Biochemist: The target is thioredoxin from Paracandidimonas soli: MPFFDATERTDRLSLHLTQHPGSPIVACYCAAWCNTCAGYRKDFERLSQDWPDHAFVWIDIEERPELLGDEDIENFPTLLLQNADKTLFFGILQPHIQHLQGLLQRGEALAPVSSAPRLRDWLSEA

The starting minibinder is: QVSIEELEEIFYDIFMEEGMTEEDYEEFVRRIRRLVGGHTEFEEKSVRYFVEMARRFIRRLKEARQ

Structural biologist: All structures and binding effects here are computed, so they are presumably sensible estimates, but they are not measurements.

Biochemist: What does I32V do to the binder?

Structural biologist: It is predicted to bind better. Neither side chain at this helix 2 position makes a lasting target contact, and binder Y49 loses its contact with target P65, so the contacts don't explain the gain. V32 is carried forward.

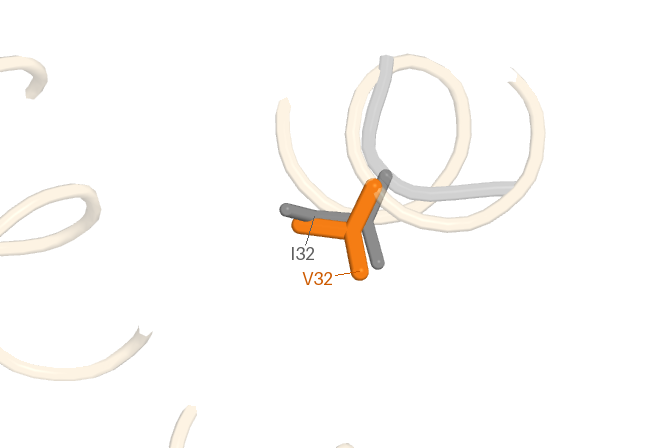
I32V, with no target residue near enough to draw; close-ups show old side chains in gray, new ones in orange and target residues in blue. Each close-up shows one of several predicted models, with close polar atoms joined by dashes; the text counts only contacts that most of the models share.

Biochemist: And V36M, further along that helix?

Structural biologist: Predicted affinity decreases relative to the best design so far. Valine rests against target W33, whereas methionine only grazes it. The flexible, unbranched chain perhaps settles less well on the indole ring. Valine stays.

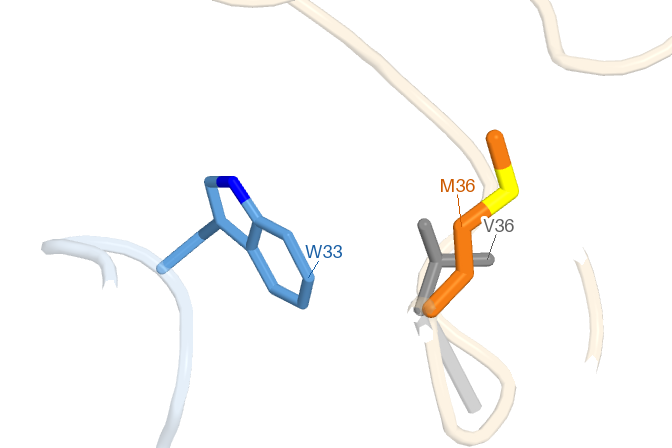
V36M beside target W33.

Biochemist: How does K45T in helix 3 fare?

Structural biologist: The modelled interaction gets much weaker. Lysine lies against target E62 and E63 and forms a salt bridge with E63. Threonine is short and neutral and hardly reaches either, which suggests that this acidic patch needs length and positive charge. K45 is kept.

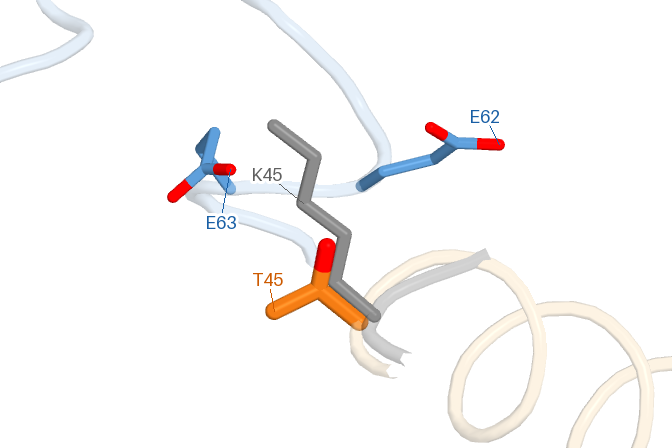
K45T with target E62 and E63.

Biochemist: What about E43D together with R60K?

Structural biologist: That pair is expected to enhance affinity, and it becomes the best design so far. In helix 3, lysine retains arginine's salt bridge to target D72 and its hydrogen bond to the backbone of target D70. Loop residue 43, previously without a stable contact, now puts a negative charge near target E62, and binder K45 stops packing against that glutamate. None of this explains the gain, and neither substitution can be credited alone.

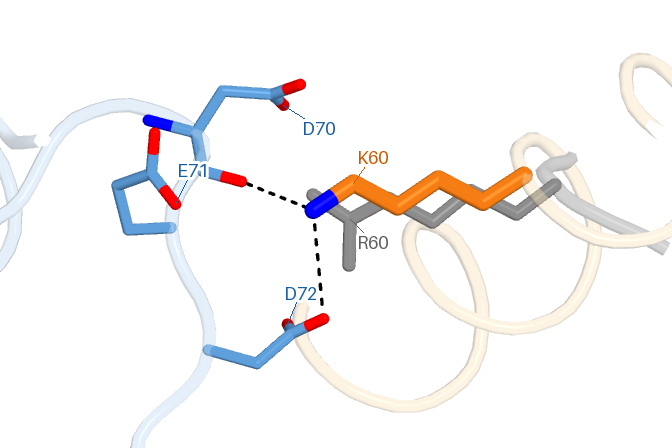
R60K with target D70, E71 and D72.

Biochemist: Does E18N in helix 1 make a difference?

Structural biologist: Predicted affinity is essentially unchanged. Neither glutamate nor asparagine engages the target, although binder K45 regains its contact with target E62. The substitution is not adopted here.

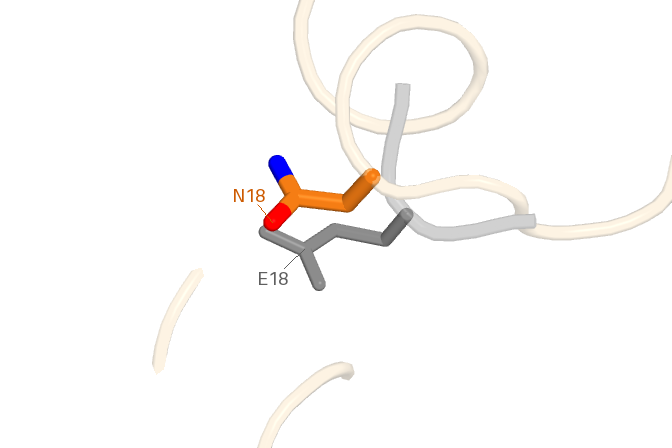
E18N, with no target residue close enough to show.

Biochemist: Suppose V36A, S46A and K60R are combined.

Structural biologist: That variant is far inferior by the score. A36 scarcely reaches target W33. In helix 3, A46 lacks serine's hydroxyl for bonding to target E62, though it bonds through its backbone and packs against E62 and W33. R60 makes the same contacts as lysine. Binder L35 and F42 gain contacts with target W33, while binder Y49 loses target E62. The smaller side chains may be the cost, but their effects can't be separated, and nothing is retained.

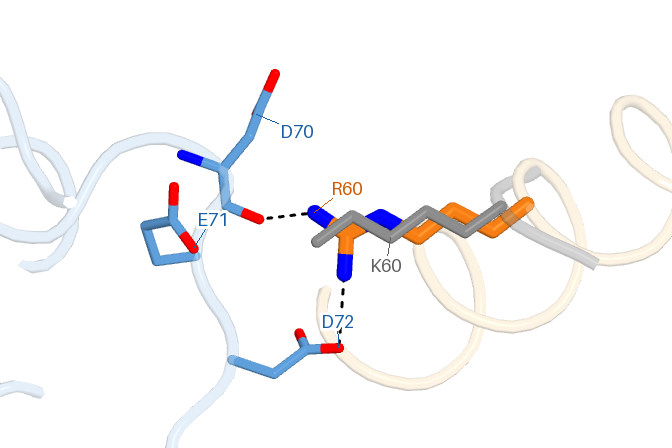
K60R beside target D70, E71 and D72.

Biochemist: What happens with L35S, H39Y and K60M?

Structural biologist: The variant is predicted to bind much worse, and it has no reliable placement on the target. In the best design so far, L35 in helix 2 nestles against target I73, N75 and F76, loop residue H39 leans on target W33, and K60 pairs with target D72. Serine removes hydrophobic bulk, tyrosine enlarges a ring and methionine removes a charge. Any of these could matter, and all are dropped.

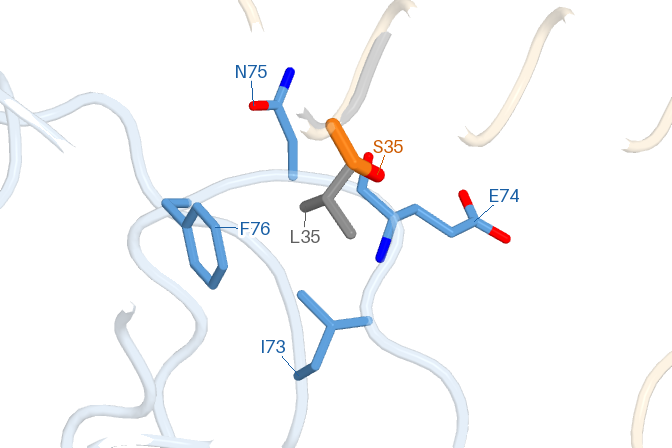
L35S, overlaid on the earlier design's pose, with target I73, E74, N75 and F76.

Biochemist: And R34K with L35Q and S46H?

Structural biologist: Predicted affinity falls steeply, and the binding mode is uncertain. R34 in helix 2 only brushes target E74 and N75, and lysine preserves its charge. I suspect the other substitutions more: glutamine brings a polar amide to target I73 and F76, and histidine puts a ring where a small serine bonded to target E62. The variant is set aside.

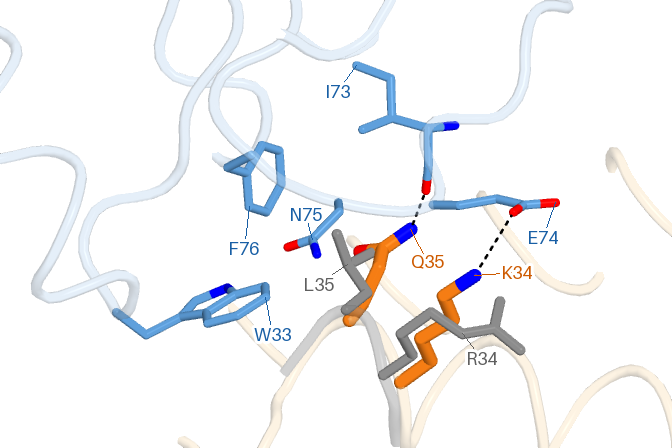
L35Q and R34K with target W33, I73, E74, N75 and F76.

Biochemist: How do E18N, V36L and M53S do together?

Structural biologist: The modelled interaction gets stronger, and all three enter the best design so far. Leucine packs against target W33, as valine did, and its larger branched side chain may cover the ring better. S53 in helix 3 gives up methionine's faint contact with target D72 and I73, while N18 stays off the interface. Binder R31 also gains a salt bridge to target E74. E18N made little difference alone, which points toward the other two without distinguishing between them.

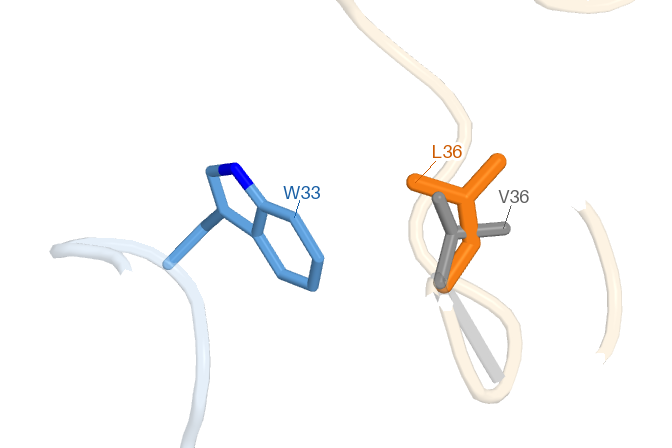
V36L next to target W33.

Biochemist: What does L35N do by itself?

Structural biologist: It is expected to reduce affinity greatly, so leucine stays. The variant has no dependable pose, where leucine sat against target I73, N75 and F76. Asparagine is similar in shape but polar, and since nothing else changes, this is good evidence that the patch favors a hydrophobic partner.

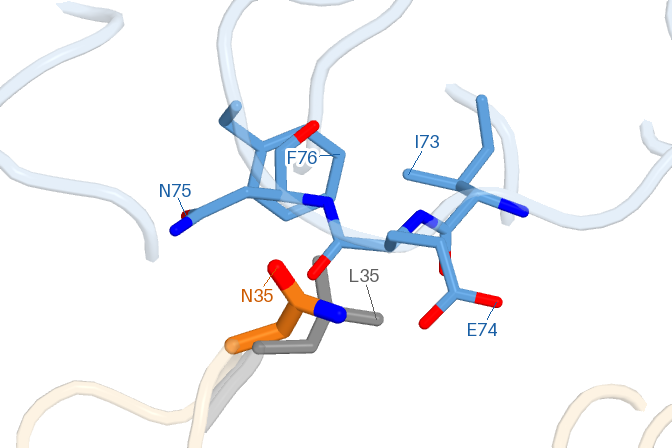
L35N, superimposed on the earlier design's pose, with target I73, E74, N75 and F76.

Biochemist: What about L35V paired with L36E?

Structural biologist: This is far inferior by the score and is not kept. Its position on the target is unresolved. Valine is hydrophobic but may be too short to reach target I73 and F76 as leucine does, while glutamate puts a charge where leucine covered target W33. Either could be responsible.

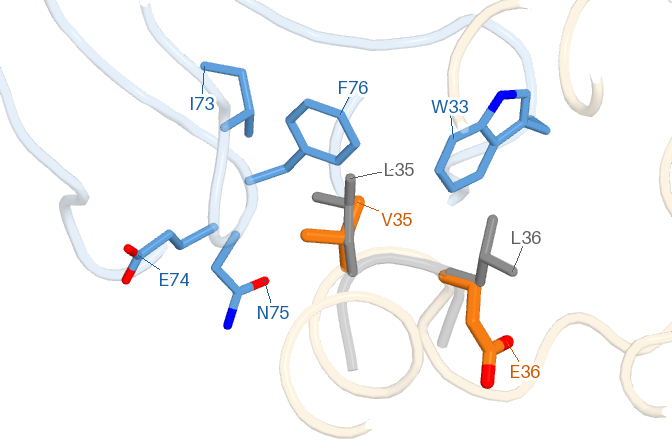
L35V and L36E with target W33, I73, E74, N75 and F76.

Biochemist: In helix 3, what is the effect of Y49Q?

Structural biologist: Predicted affinity drops sharply, and tyrosine is retained. Its ring lies against target I61 and E62, and with glutamine no trustworthy complex emerges. A flexible amide probably cannot replace that broad, flat packing surface.

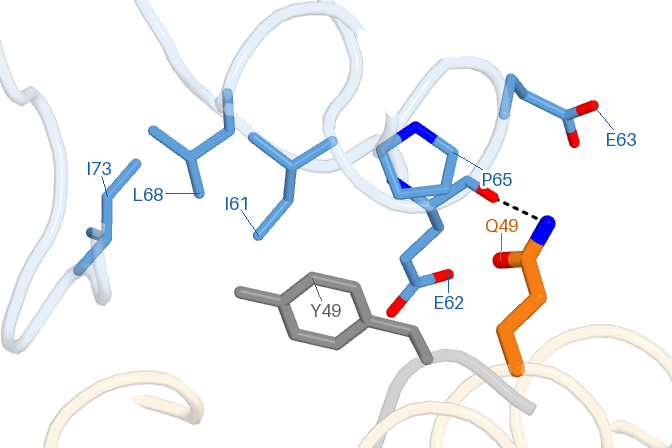
Y49Q with target I61, E62, E63, P65, L68 and I73.

Biochemist: And H39Q in the loop?

Structural biologist: It is predicted to bind far worse, so histidine stays. Glutamine still packs against target W33, so the contacts alone don't account for the loss. Histidine's rigid ring may suit the indole better, but that is an inference.

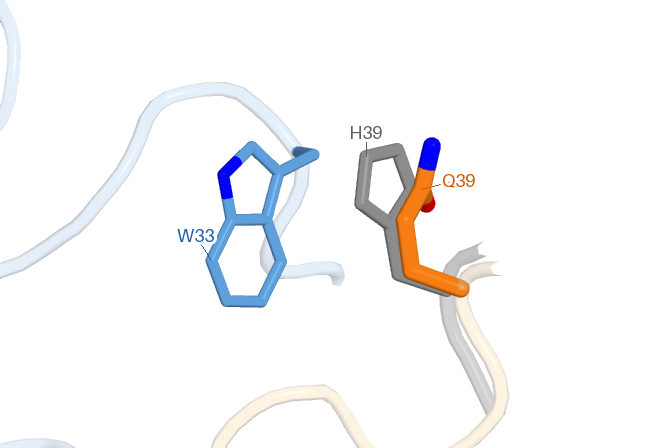
H39Q beside target W33.

Biochemist: How does Y49E combine with K60E?

Structural biologist: The modelled interaction becomes far weaker, with no credible docking arrangement. Position 49 trades the ring on target I61 and E62 for an acid, and position 60 reverses the charge that paired with target D72. Both plausibly repel this acidic surface, although losing the tyrosine was already very costly by itself. Neither is adopted.

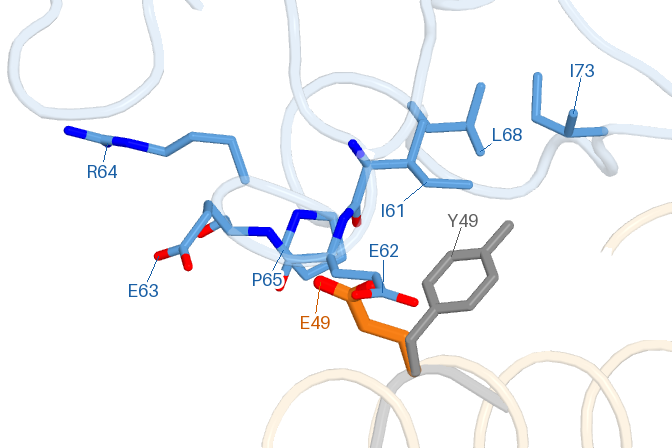
Y49E, placed on the earlier design's pose, with target I61, E62, E63, R64, P65, L68 and I73.

Biochemist: What about Y49N alone?

Structural biologist: A large reduction in affinity is expected, and it is not kept. Asparagine hydrogen-bonds to both the side chain and the backbone of target E62, but tyrosine's packing on target I61 and E62 disappears. Binder L35 also picks up target E74, and binder D43 no longer sits near the like charge of target E62. These apparent gains seem unable to make up for the ring.

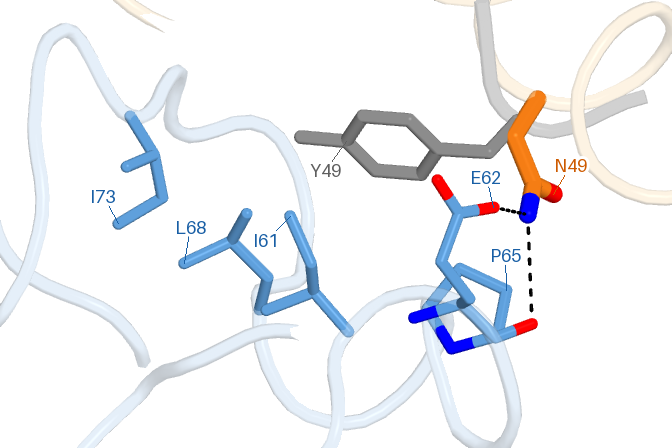
Y49N with target I61, E62, P65, L68 and I73.

Biochemist: What comes of E26R, L36V and K60R?

Structural biologist: That variant is predicted to bind worse, and the best design so far stands. Position 26 in helix 2 makes no persistent contact either way. Valine still meets target W33, R60 keeps the bonds to target D70 and D72, and binder R34 gains a salt bridge to target E74. The contacts offer no clear cause. The result fits a preference for L36 or K60, but isolates neither.

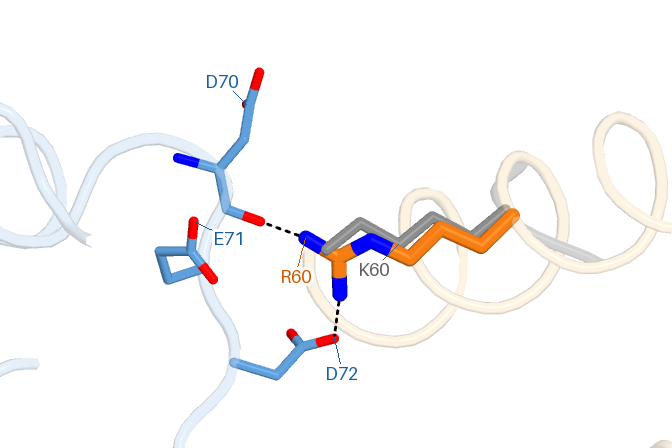
K60R near target D70, E71 and D72.

Biochemist: And L35K with L36I?

Structural biologist: Predicted affinity decreases greatly, and both are discarded. The binder cannot be placed with any certainty. Lysine brings a charge to the spot where leucine met target I73, N75 and F76, while isoleucine changes the branching beside target W33. Given L35N, I suspect the lysine, though isoleucine is not tested separately.

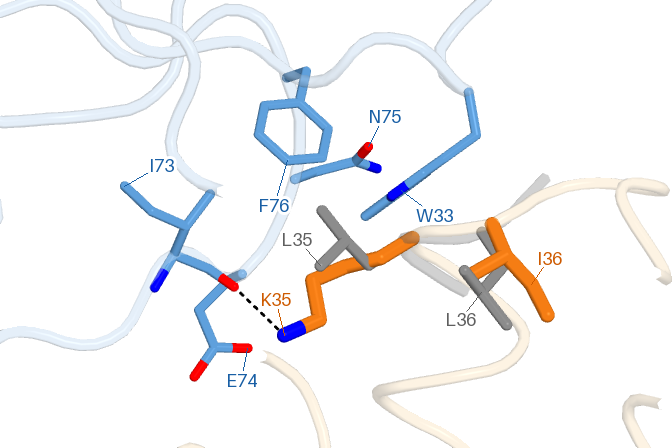
L35K and L36I with target W33, I73, E74, N75 and F76.

Biochemist: Which design is best overall?

Structural biologist: The one carrying E18N, I32V, V36L, E43D, M53S and R60K. It is predicted to bind far better than the start, with a confidently modelled interface. Its sequence is: QVSIEELEEIFYDIFMENGMTEEDYEEFVRRVRRLLGGHTEFDEKSVRYFVESARRFIRKLKEARQ

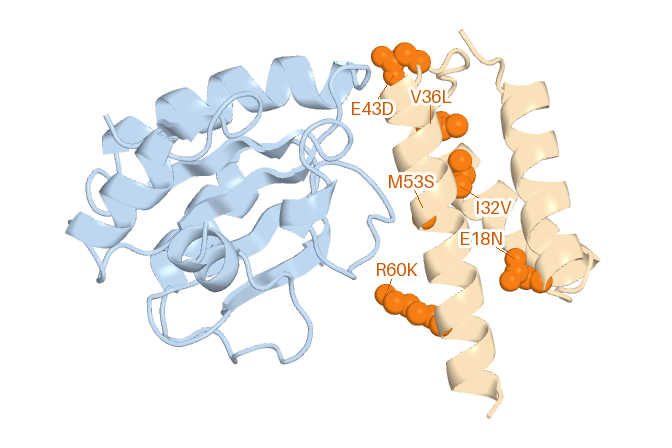
The whole final complex, with the target pale blue, the binder pale orange and side chains that differ from the start as orange spheres.

Biochemist: So what does this target want from a binder?

Structural biologist: The predictions favor hydrophobic and ring-shaped side chains flanked by positive charges. On the binder, that means leucine at 35 against target I73, N75 and F76, and tyrosine at 49 against target I61 and E62. Target W33 appears best served by histidine at 39 and a branched hydrophobic residue at 36, where the best design has leucine.

For the target's acidic residues, the predictions favor a long, positive side chain at binder position 45, reaching target E63. The best design also pairs its R31 with target E74, R56 and K60 with target D72, and R59 with target D70, while its S46 hydrogen-bonds to target E62. Those contacts are not tested individually.

The predictions argue against polar or charged replacements at binder positions 35 and 49, methionine at 36, glutamine at 39 and a short, neutral residue at 45. Above all, they favor preserving close packing, since added hydrogen bonds do not compensate for losing the ring at 49.